An antibody against this site on a DJ-1/PfpI domain-containing protein from Bacteroidota faced a mixed chemical problem. Aromatic and aliphatic side chains offered greasy surface to cover, but they lay among loops whose backbone groups need hydrogen-bond partners once water is displaced.

The target sequence was: MSDYDAVFIPGGAWYPDNLRYDKDVIKFIRDFNQSGKLIAAICHAPVVLASADILKGRKLTGYWNIQVDLKNAGATVLEQPVVTDGNLITSRHPIDVADFSRAVEGRLRKK

The starting antibody Fv was: VH: EVQLVESGGGLVQPGGSLRLSCAASGFTFSDHAMTWVRQAPGKGLEWIGYIFIEYGKTYYASWAKSRSTISRDTSKNTVYLQMGSLRAEDMAVYYCARLSDENLFVIDAWGQGTTVTVSS VL: AIRMTQSPSSFSASTGDRVTITCQASESFPFIESWYQQKPGKAPKLLIYYASNRASGVPSRFSGSGSGTDFTLTISSLQPEDFATYYCAQIDLSRDAQEVFGGGTKVEIK

Backbone model:
């Protein structure tokens, strides 16, 4: 945990779904969020954040098919390529990776 | 079952162009991104660019942007690489490869490669 | 931009040896790390993705680990079919998620 400046949760239909039920992963995400360090999640990956119960009152985006689940988890979901809300940067799909990458790089360069 | 077959390699002259094809089979082509990677003789792997098949969106390595075009034809399940202004440094085996739709940004299948020789 | 330094560039080993290959990134960015195997005259093959996950069909003697800027590939007991060149790879988020490969490690028979 303390060895990382940020965490990146990659998307895809299977990988985030496997991560979200792992209690060690969920605890790590909660602790990392509490530290205020960058959490970056793309595509389906925001479902891990929903399982970590850190989305209430937050702004974010994600893959179109999961956006309703993110709303039900208490997030304000924006339909845009990238959403930045404090330490949280989220994106919809790898086709938006240039916008996502710039936002992530911009946050890390502000150290 | 997943097959990626590159073609279009051969001998080209300096200043010339290459046009490579990659025929894909054994998977739902439009669900994936495809990438081109090259390897000069005795050297390591060098990424050229991606294409997201459904959307046609492309990304390129900085050195490749000015002289490379990646495209696809979804009716033929085929990805293409065009590169102009060839030099001796472009002599390489050119690989077509598939990005996973299950684990993003992971290359999970590679073609056999096609060889481009630049005369000199 | 991320630079990937792979060590060693080559070495000789015997069947049964434990082999460790390292890959060091120049920056600690949030990025995806993978390992590929390439035999002479053949295309690369995915071994490890997301630092530690074995790809389908990859024998359990292959393992990956790492954090921050330092990543390792370990072969617990080298087999004759493992003599090959190994490449690490990462995504450079500072450059539109470009794929960046290490220089390769050639494992040769002693």
């Amino acid at each position: 945990m303390s060895d990382y400046d940020a965490v990146f949760i990659p998307g895809g239909a299977w990988y985030p779904d496997n991560l979200r039920y792992d209690k060690d992963v969920i605890k790590f995400i909660r602790d990392f969020n509490q530290s205020g360090k960058l959490i970056a999640a793309i595509c389906h990956a925001p479902v891990v954040l929903a399982s970590a119960d850190i989305l209430k009152g937050r702004k974010l985006t994600g893959y179109w098919n999961i956006q309703v689940d993110l709303k039900n988890a208490g997030a304000t979901v924006l339909e845009q390529p990238v959403v930045t809300d404090g330490n949280l940067i989220t994106s919809r799909h790898p086709i938006d990776v240039a916008d996502f990458s710039r936002a992530v790089e911009g946050r890390l360069r502000k150290k | 079952e997943v097959q990626l077959v590159e073609s279009g390699g051969g001998l080209v002259q300096p200043g010339g162009s290459l046009r490579l094809s990659c025929a894909a089979s054994g998977f739902t082509f439009s669900d994936h991104a495809m990438t081109w990677v090259r390897q000069a003789p005795g050297k390591g792997l060098e990424w050229i660019g991606y294409i997201f098949i459904e959307y046609g969106k492309t990304y390129y390595a900085s050195w490749a942007k000015s002289r490379s075009t990646i495209s696809r034809d979804t009716s033929k399940n085929t990805v293409y690489l065009q590169m102009g202004s060839l030099r001796a440094e472009d002599m390489a085996v050119y690989y077509c490869a598939r990005l996973s739709d299950e684990n993003l940004f992971v290359i999970d299948a590679w073609g056999q490669g096609t060889t481009v020789t630049v005369s000199s | 931009a991320i630079r990937m330094t792979q060590s060693p560039s080559s070495f000789s080993a015997s069947t049964g040896d434990r082999v460790t290959i390292t890959c060091q990134a120049s920056e600690s960015f949030p990025f995806i790390e993978s390992w590929y195997q390439q035999k002479p005259g053949k295309a690369p093959k995915l071994l490890i993705y997301y630092a530690s996950n074995r790809a389908s069909g990859v024998p359990s003697r292959f393992s990956g680990s790492g954090s921050g800027t330092d990543f390792t590939l370990t072969i617990s007991s080298l087999q004759p079919e493992d003599f090959a060149t190994y490449y690490c790879a990462q995504i450079d988020l500072s450059r539109d998620a470009q794929e960046v490969f290490g220089g390769g490690t050639k494992v040769e028979i002693k």

All structures and effects on binding were computed, not measured. Binder residues are marked HC (heavy chain) or LC (light chain), and unmarked residues belong to the target. Numbering is sequential along each chain, not by an antibody scheme.

The first variant combined HC Tyr55 to Arg with HC Leu104 to Met, and its complex was predicted to be looser than the starting one. In CDR-H2, the tyrosine had rested against target His93 and Ile95, while the CDR-H3 leucine had covered Gly11, Gly12, Cys43 and Pro94. The variant could not be placed reliably on the target, so neither mutation could be singled out.

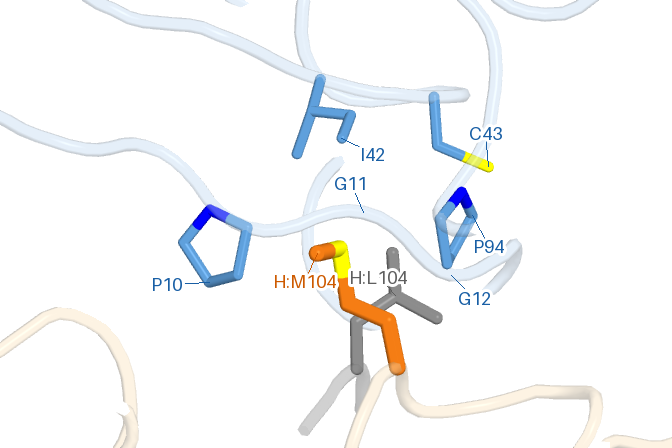
HC Leu104 to Met, with the old side chain gray, the new one orange, and target residues including Gly11, Cys43 and Pro94 blue. Here and below, any dashes link polar atoms that lie close in one sampled model; the text counts only contacts that most of the models share.

Put simply, HC Tyr59 to Val, HC Asp101 to Thr and HC Phe105 to Ile together were predicted to make the binder stick far less tightly. The CDR-H2 tyrosine had hydrogen-bonded to the backbone of Ile95 and Ala98. In CDR-H3, the phenylalanine had met Phe8, Pro94 and Val97, while the aspartate only grazed Gly12 and Ala13. No dependable pose emerged, though valine lacks the hydroxyl for those bonds, and losing both rings plausibly cost packing.

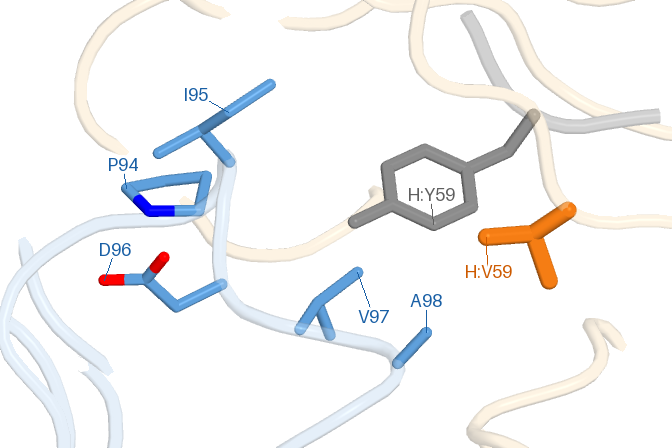
HC Tyr59 to Val beside target Pro94 through Ala98.

LC Phe29 to Pro with LC Tyr50 to Phe was worth a look, because it impaired predicted binding. The CDR-L1 phenylalanine had touched Leu108, whereas proline found no lasting partner. The CDR-L2 ring stayed against Pro10 and Tyr15, but LC Leu93 lost its backbone hydrogen bond to Ser101. The starting design remained the best so far.

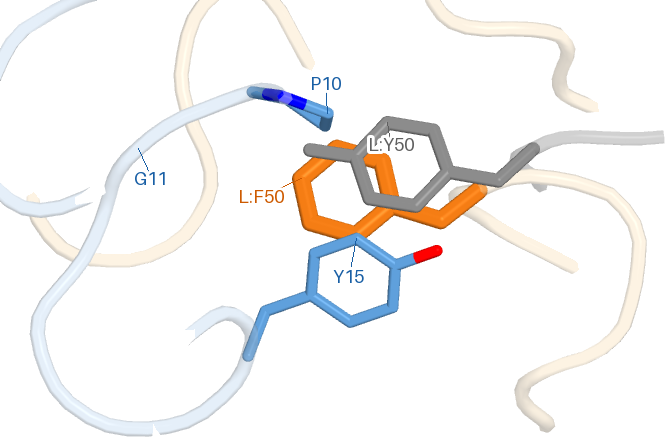
LC Tyr50 to Phe beside target Pro10, Gly11 and Tyr15.

The complex bearing LC Tyr50 to Phe and LC Ser94 to Ala was predicted to be about as tight as the starting one. The ring again kept its partners, and the CDR-L3 alanine settled against Glu105, which serine had only brushed. The tyrosine hydroxyl therefore seemed dispensable here, making proline the likelier problem in the preceding variant. Neither mutation was kept.

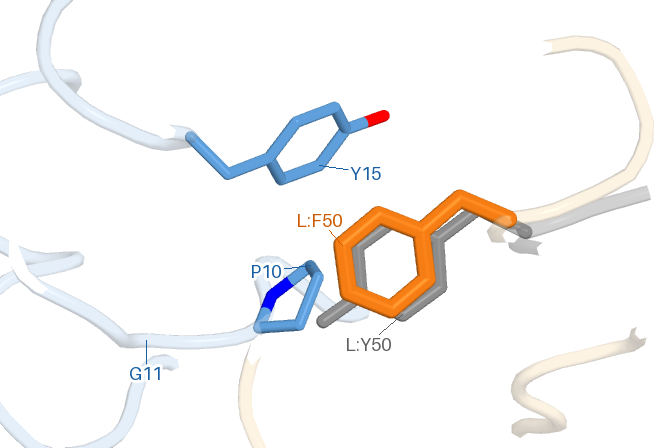
LC Tyr50 to Phe with target Pro10, Gly11 and Tyr15.

HC Tyr55 to Phe and LC Ser94 to Gly were expected to leave the binder sticking much as before. Phenylalanine retained His93 and Ile95 and added Trp64, while glycine only skimmed Ser101 and Glu105. Elsewhere, HC Phe105 let go of Phe8. A new aromatic contact thus brought no net gain, and the starting design stayed.

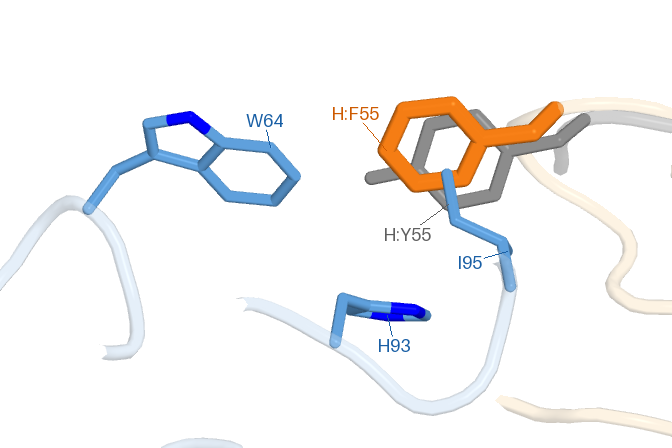
HC Tyr55 to Phe among target Trp64, His93 and Ile95.

The CDR-H3 combination of HC Glu102 to Ile, HC Asn103 to Gly and HC Leu104 to Met deserved a look, because it improved predicted binding. The glutamate had lain against Trp14, but isoleucine took up Cys43, His93 and Pro94 and made a backbone hydrogen bond with Gly12. Methionine went the other way, leaving the leucine's site for Trp14 and Tyr15. Between them, glycine bonded backbone to backbone with Gly11, which asparagine had scarcely reached, and HC Asp101 gained a bond to the Ala13 backbone. Glycine's flexibility may have let the two loops fit more closely. All three mutations were carried forward.

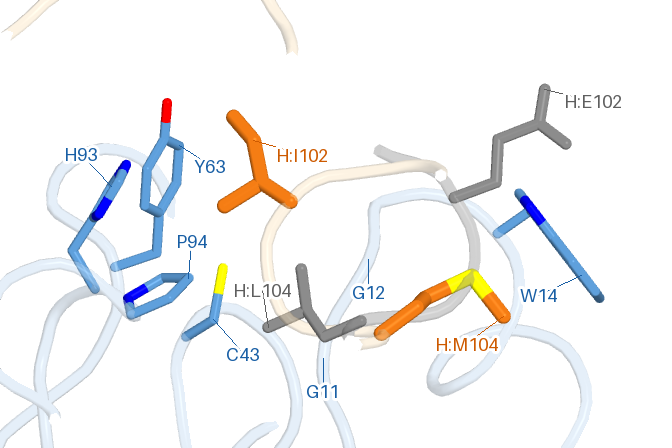
HC Leu104 to Met and HC Glu102 to Ile near target Gly12, Trp14, Cys43, His93 and Pro94.

With LC Pro30 to Leu and LC Ile32 to Leu, the modelled complex was tighter than with the best design so far. The CDR-L1 proline had by then been touching Leu108. Its replacement reached Tyr4, Val7 and Phe28 and formed a backbone hydrogen bond with Ala6, while LC Leu32 kept the contact with Phe8. Replacing proline frees the backbone and restores an amide hydrogen, which may have helped, although neither mutation was tested alone. Both were kept.

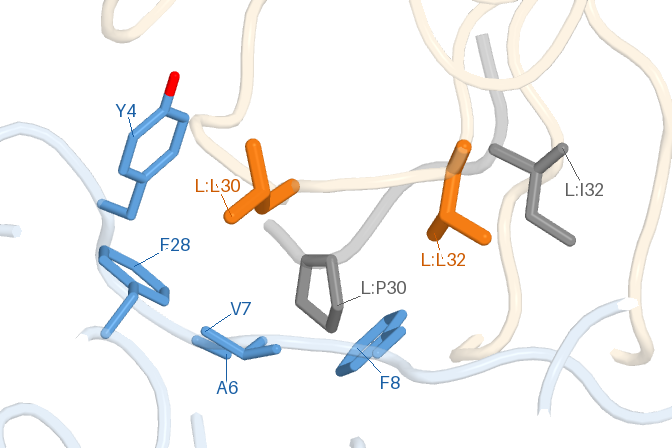
LC Pro30 to Leu and LC Ile32 to Leu near target Tyr4, Ala6, Val7, Phe8 and Phe28, with the old binder laid onto the new pose.

In short, HC Tyr55 to Trp with LC Ser28 to Thr made the binder stick less tightly in the prediction. Tryptophan found only the tyrosine's partners, His93 and Ile95. The CDR-L1 serine had hydrogen-bonded to the backbone of Asp3 and, through its own backbone, to Asp5, whereas threonine merely leaned on Tyr4. Its extra methyl group may have disturbed that polar fit. The pair was dropped.

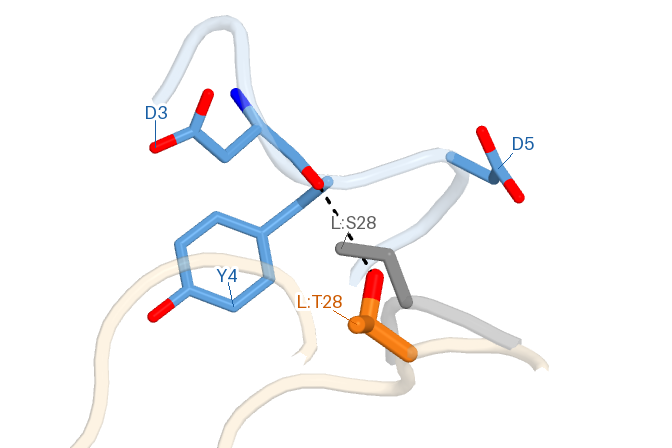
LC Ser28 to Thr beside target Asp3, Tyr4 and Asp5.

HC Lys57 to Trp with HC Gly103 to Leu merited attention, because it greatly impaired predicted binding. In CDR-H2, tryptophan still touched Ile95 but lost the lysine's hydrogen bond to its backbone. Leucine exchanged the glycine's bond with Gly11 for contact with Trp14, and HC Asp101 came away from Gly12 and Ala13. Added hydrophobic bulk apparently did not repay the lost bonds, and neither mutation was retained.

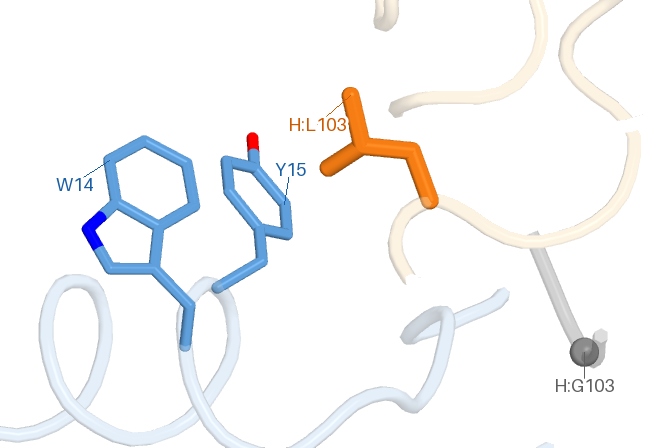
HC Gly103 to Leu near target Trp14 and Tyr15, with the old binder laid onto the new pose.

The complex bearing HC Gly103 to Trp and LC Phe31 to Ile was computed to be looser than with the best design so far. Tryptophan lay against Trp14 and Tyr15, but the bonds to Gly11 and Ala13 again disappeared. In CDR-L1, isoleucine met Pro10 and Tyr15 instead of the phenylalanine's Val7 and Phe8. This variant was set aside.

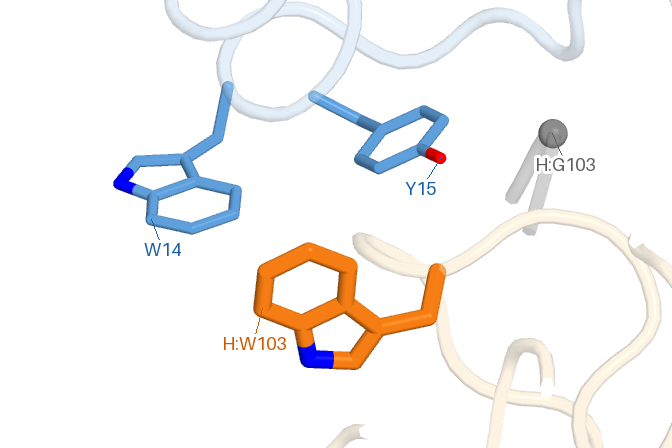
HC Gly103 to Trp near target Trp14 and Tyr15, with the old binder overlaid on the new pose.

Put simply, HC Lys57 to Met, HC Gly103 to Tyr and LC Leu32 to Met weakened the predicted grip and were not kept. The methionines preserved packing against Ile95 and Phe8, respectively, but the lysine's hydrogen bond was gone. Tyrosine reached Tyr15 while CDR-H3 lost bonds to Gly11, Gly12 and Ala13. Every larger replacement for HC Gly103 had disrupted this network, suggesting that the loop needed glycine, though each had come with other mutations.

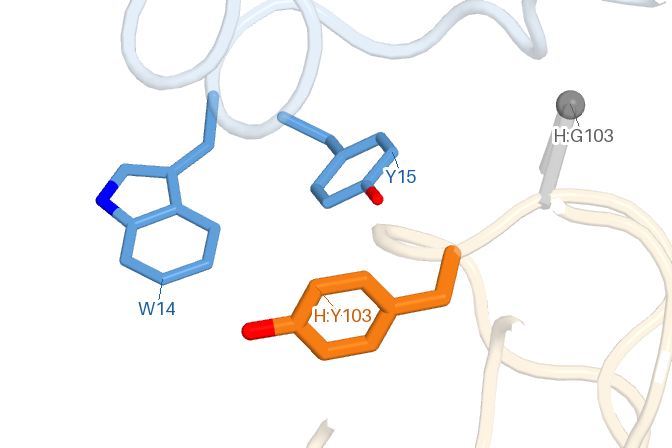
HC Gly103 to Tyr near target Trp14 and Tyr15, with the old binder superimposed on the new pose.

LC Leu93 to Lys with LC Asp96 to Arg was instructive, because it sharply impaired predicted binding. These CDR-L3 residues had covered Phe8, Phe100 and Ala98, and both had bonded to Ser101 through their backbones. Lysine hardly reached Ser101, and arginine sat near the likewise positive Arg102. Lost packing and charge repulsion probably both contributed, and the pair was rejected.

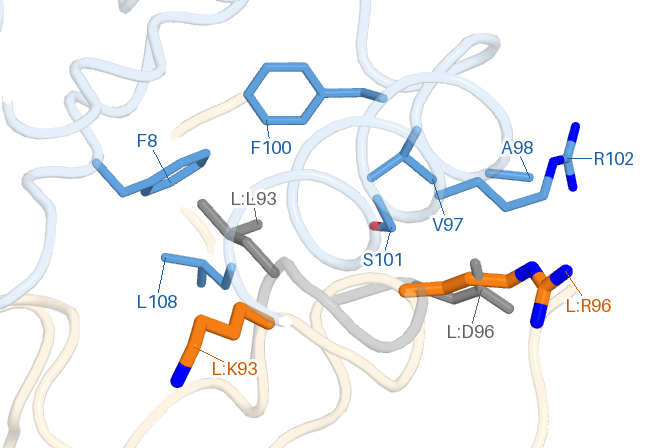
LC Leu93 to Lys and LC Asp96 to Arg near target Phe8, Ala98, Phe100, Ser101 and Arg102.

With HC Tyr50 to Phe and LC Tyr50 to Leu, the predicted complex was looser than with the best design so far, which stayed unchanged. The HC ring remained at the fringe of Val97, and the LC leucine still met Pro10 and Tyr15. However, HC Met104 lost Trp14 and Tyr15. Since phenylalanine had seemed tolerable at LC position 50, a ring there may have supported nearby packing.

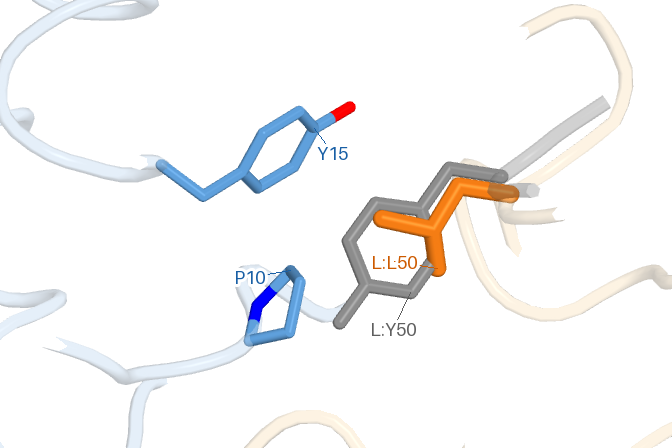
LC Tyr50 to Leu beside target Pro10 and Tyr15.

HC Tyr55 to Arg and LC Ile91 to Ser were predicted to make the binder stick more tightly. Arginine traded His93 and Ile95 for Trp64, while the CDR-L3 position made no stable target contact before or after. The pose shifted: HC Phe52 reached His93, HC Tyr59 bonded to the Pro94 backbone, and HC Asp101 now held Ala13 through its own backbone. The same arginine had appeared in the poorer first variant, so its effect may have depended on its surroundings, or the serine may have mattered indirectly. Both mutations were carried forward.

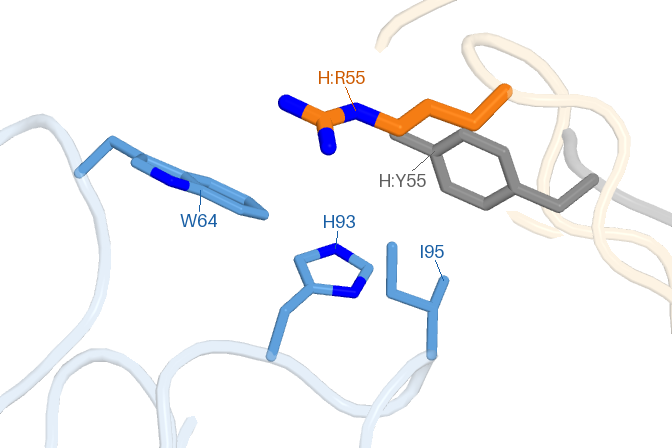
HC Tyr55 to Arg among target Trp64, His93 and Ile95.

HC Gly56 to Asp with LC Arg54 to Leu was worth a look, because it improved predicted binding. Neither position, in CDR-H2 and CDR-L2 respectively, steadily touched the target before or after, so direct contacts did not explain the gain. HC Glu54 newly hydrogen-bonded to His93 and lay against it and Ile95, while HC Arg55 left Trp64, hinting at a rearranged loop. Both mutations were kept.

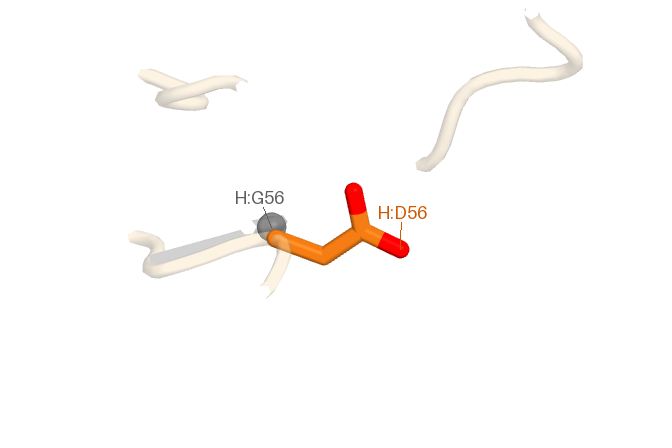
HC Gly56 to Asp, with no target residue close enough to be drawn.

That variant was the best overall, with predicted binding far better than at the start. It carried HC Arg55, Asp56, Ile102, Gly103 and Met104, together with LC Leu30, Leu32, Leu54 and Ser91.

Its sequence was: VH: EVQLVESGGGLVQPGGSLRLSCAASGFTFSDHAMTWVRQAPGKGLEWIGYIFIERDKTYYASWAKSRSTISRDTSKNTVYLQMGSLRAEDMAVYYCARLSDIGMFVIDAWGQGTTVTVSS VL: AIRMTQSPSSFSASTGDRVTITCQASESFLFLESWYQQKPGKAPKLLIYYASNLASGVPSRFSGSGSGTDFTLTISSLQPEDFATYYCAQSDLSRDAQEVFGGGTKVEIK

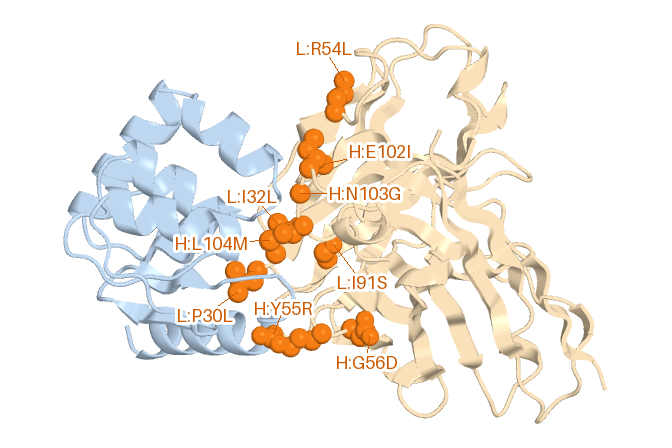
The whole final complex, with the target pale blue, the binder pale orange and side chains that differ from the start as orange spheres.

Overall, the predictions favored hydrophobic packing combined with hydrogen bonds to the target's loop backbones. In the confidently modelled final complex, leucines at LC positions 30, 32 and 93 surrounded Phe8, LC Phe29 covered Val104 and Leu108, and the LC Tyr50 ring met Pro10 and Tyr15. Aromatic HC Phe52, HC Tyr59 and HC Phe105 lined the stretch from His93 to Val97, with the tyrosine and HC Glu54 supplying hydrogen bonds.

In CDR-H3, the favored pattern was glycine between two nonpolar side chains. HC Ile102 ended against Trp14 and HC Met104 against Pro10, Gly11, Ile42 and Pro94, while the loop's backbone bonded to Ala13 and Tyr15. Because mutations always came in groups, the cautions remained inferences. The predictions disfavored variants that put bulk at HC position 103, removed the rings at HC positions 59 and 105 or LC positions 29 and 50, or placed positive charges at LC positions 93 and 96, facing the target's hydrophobic patch and Arg102.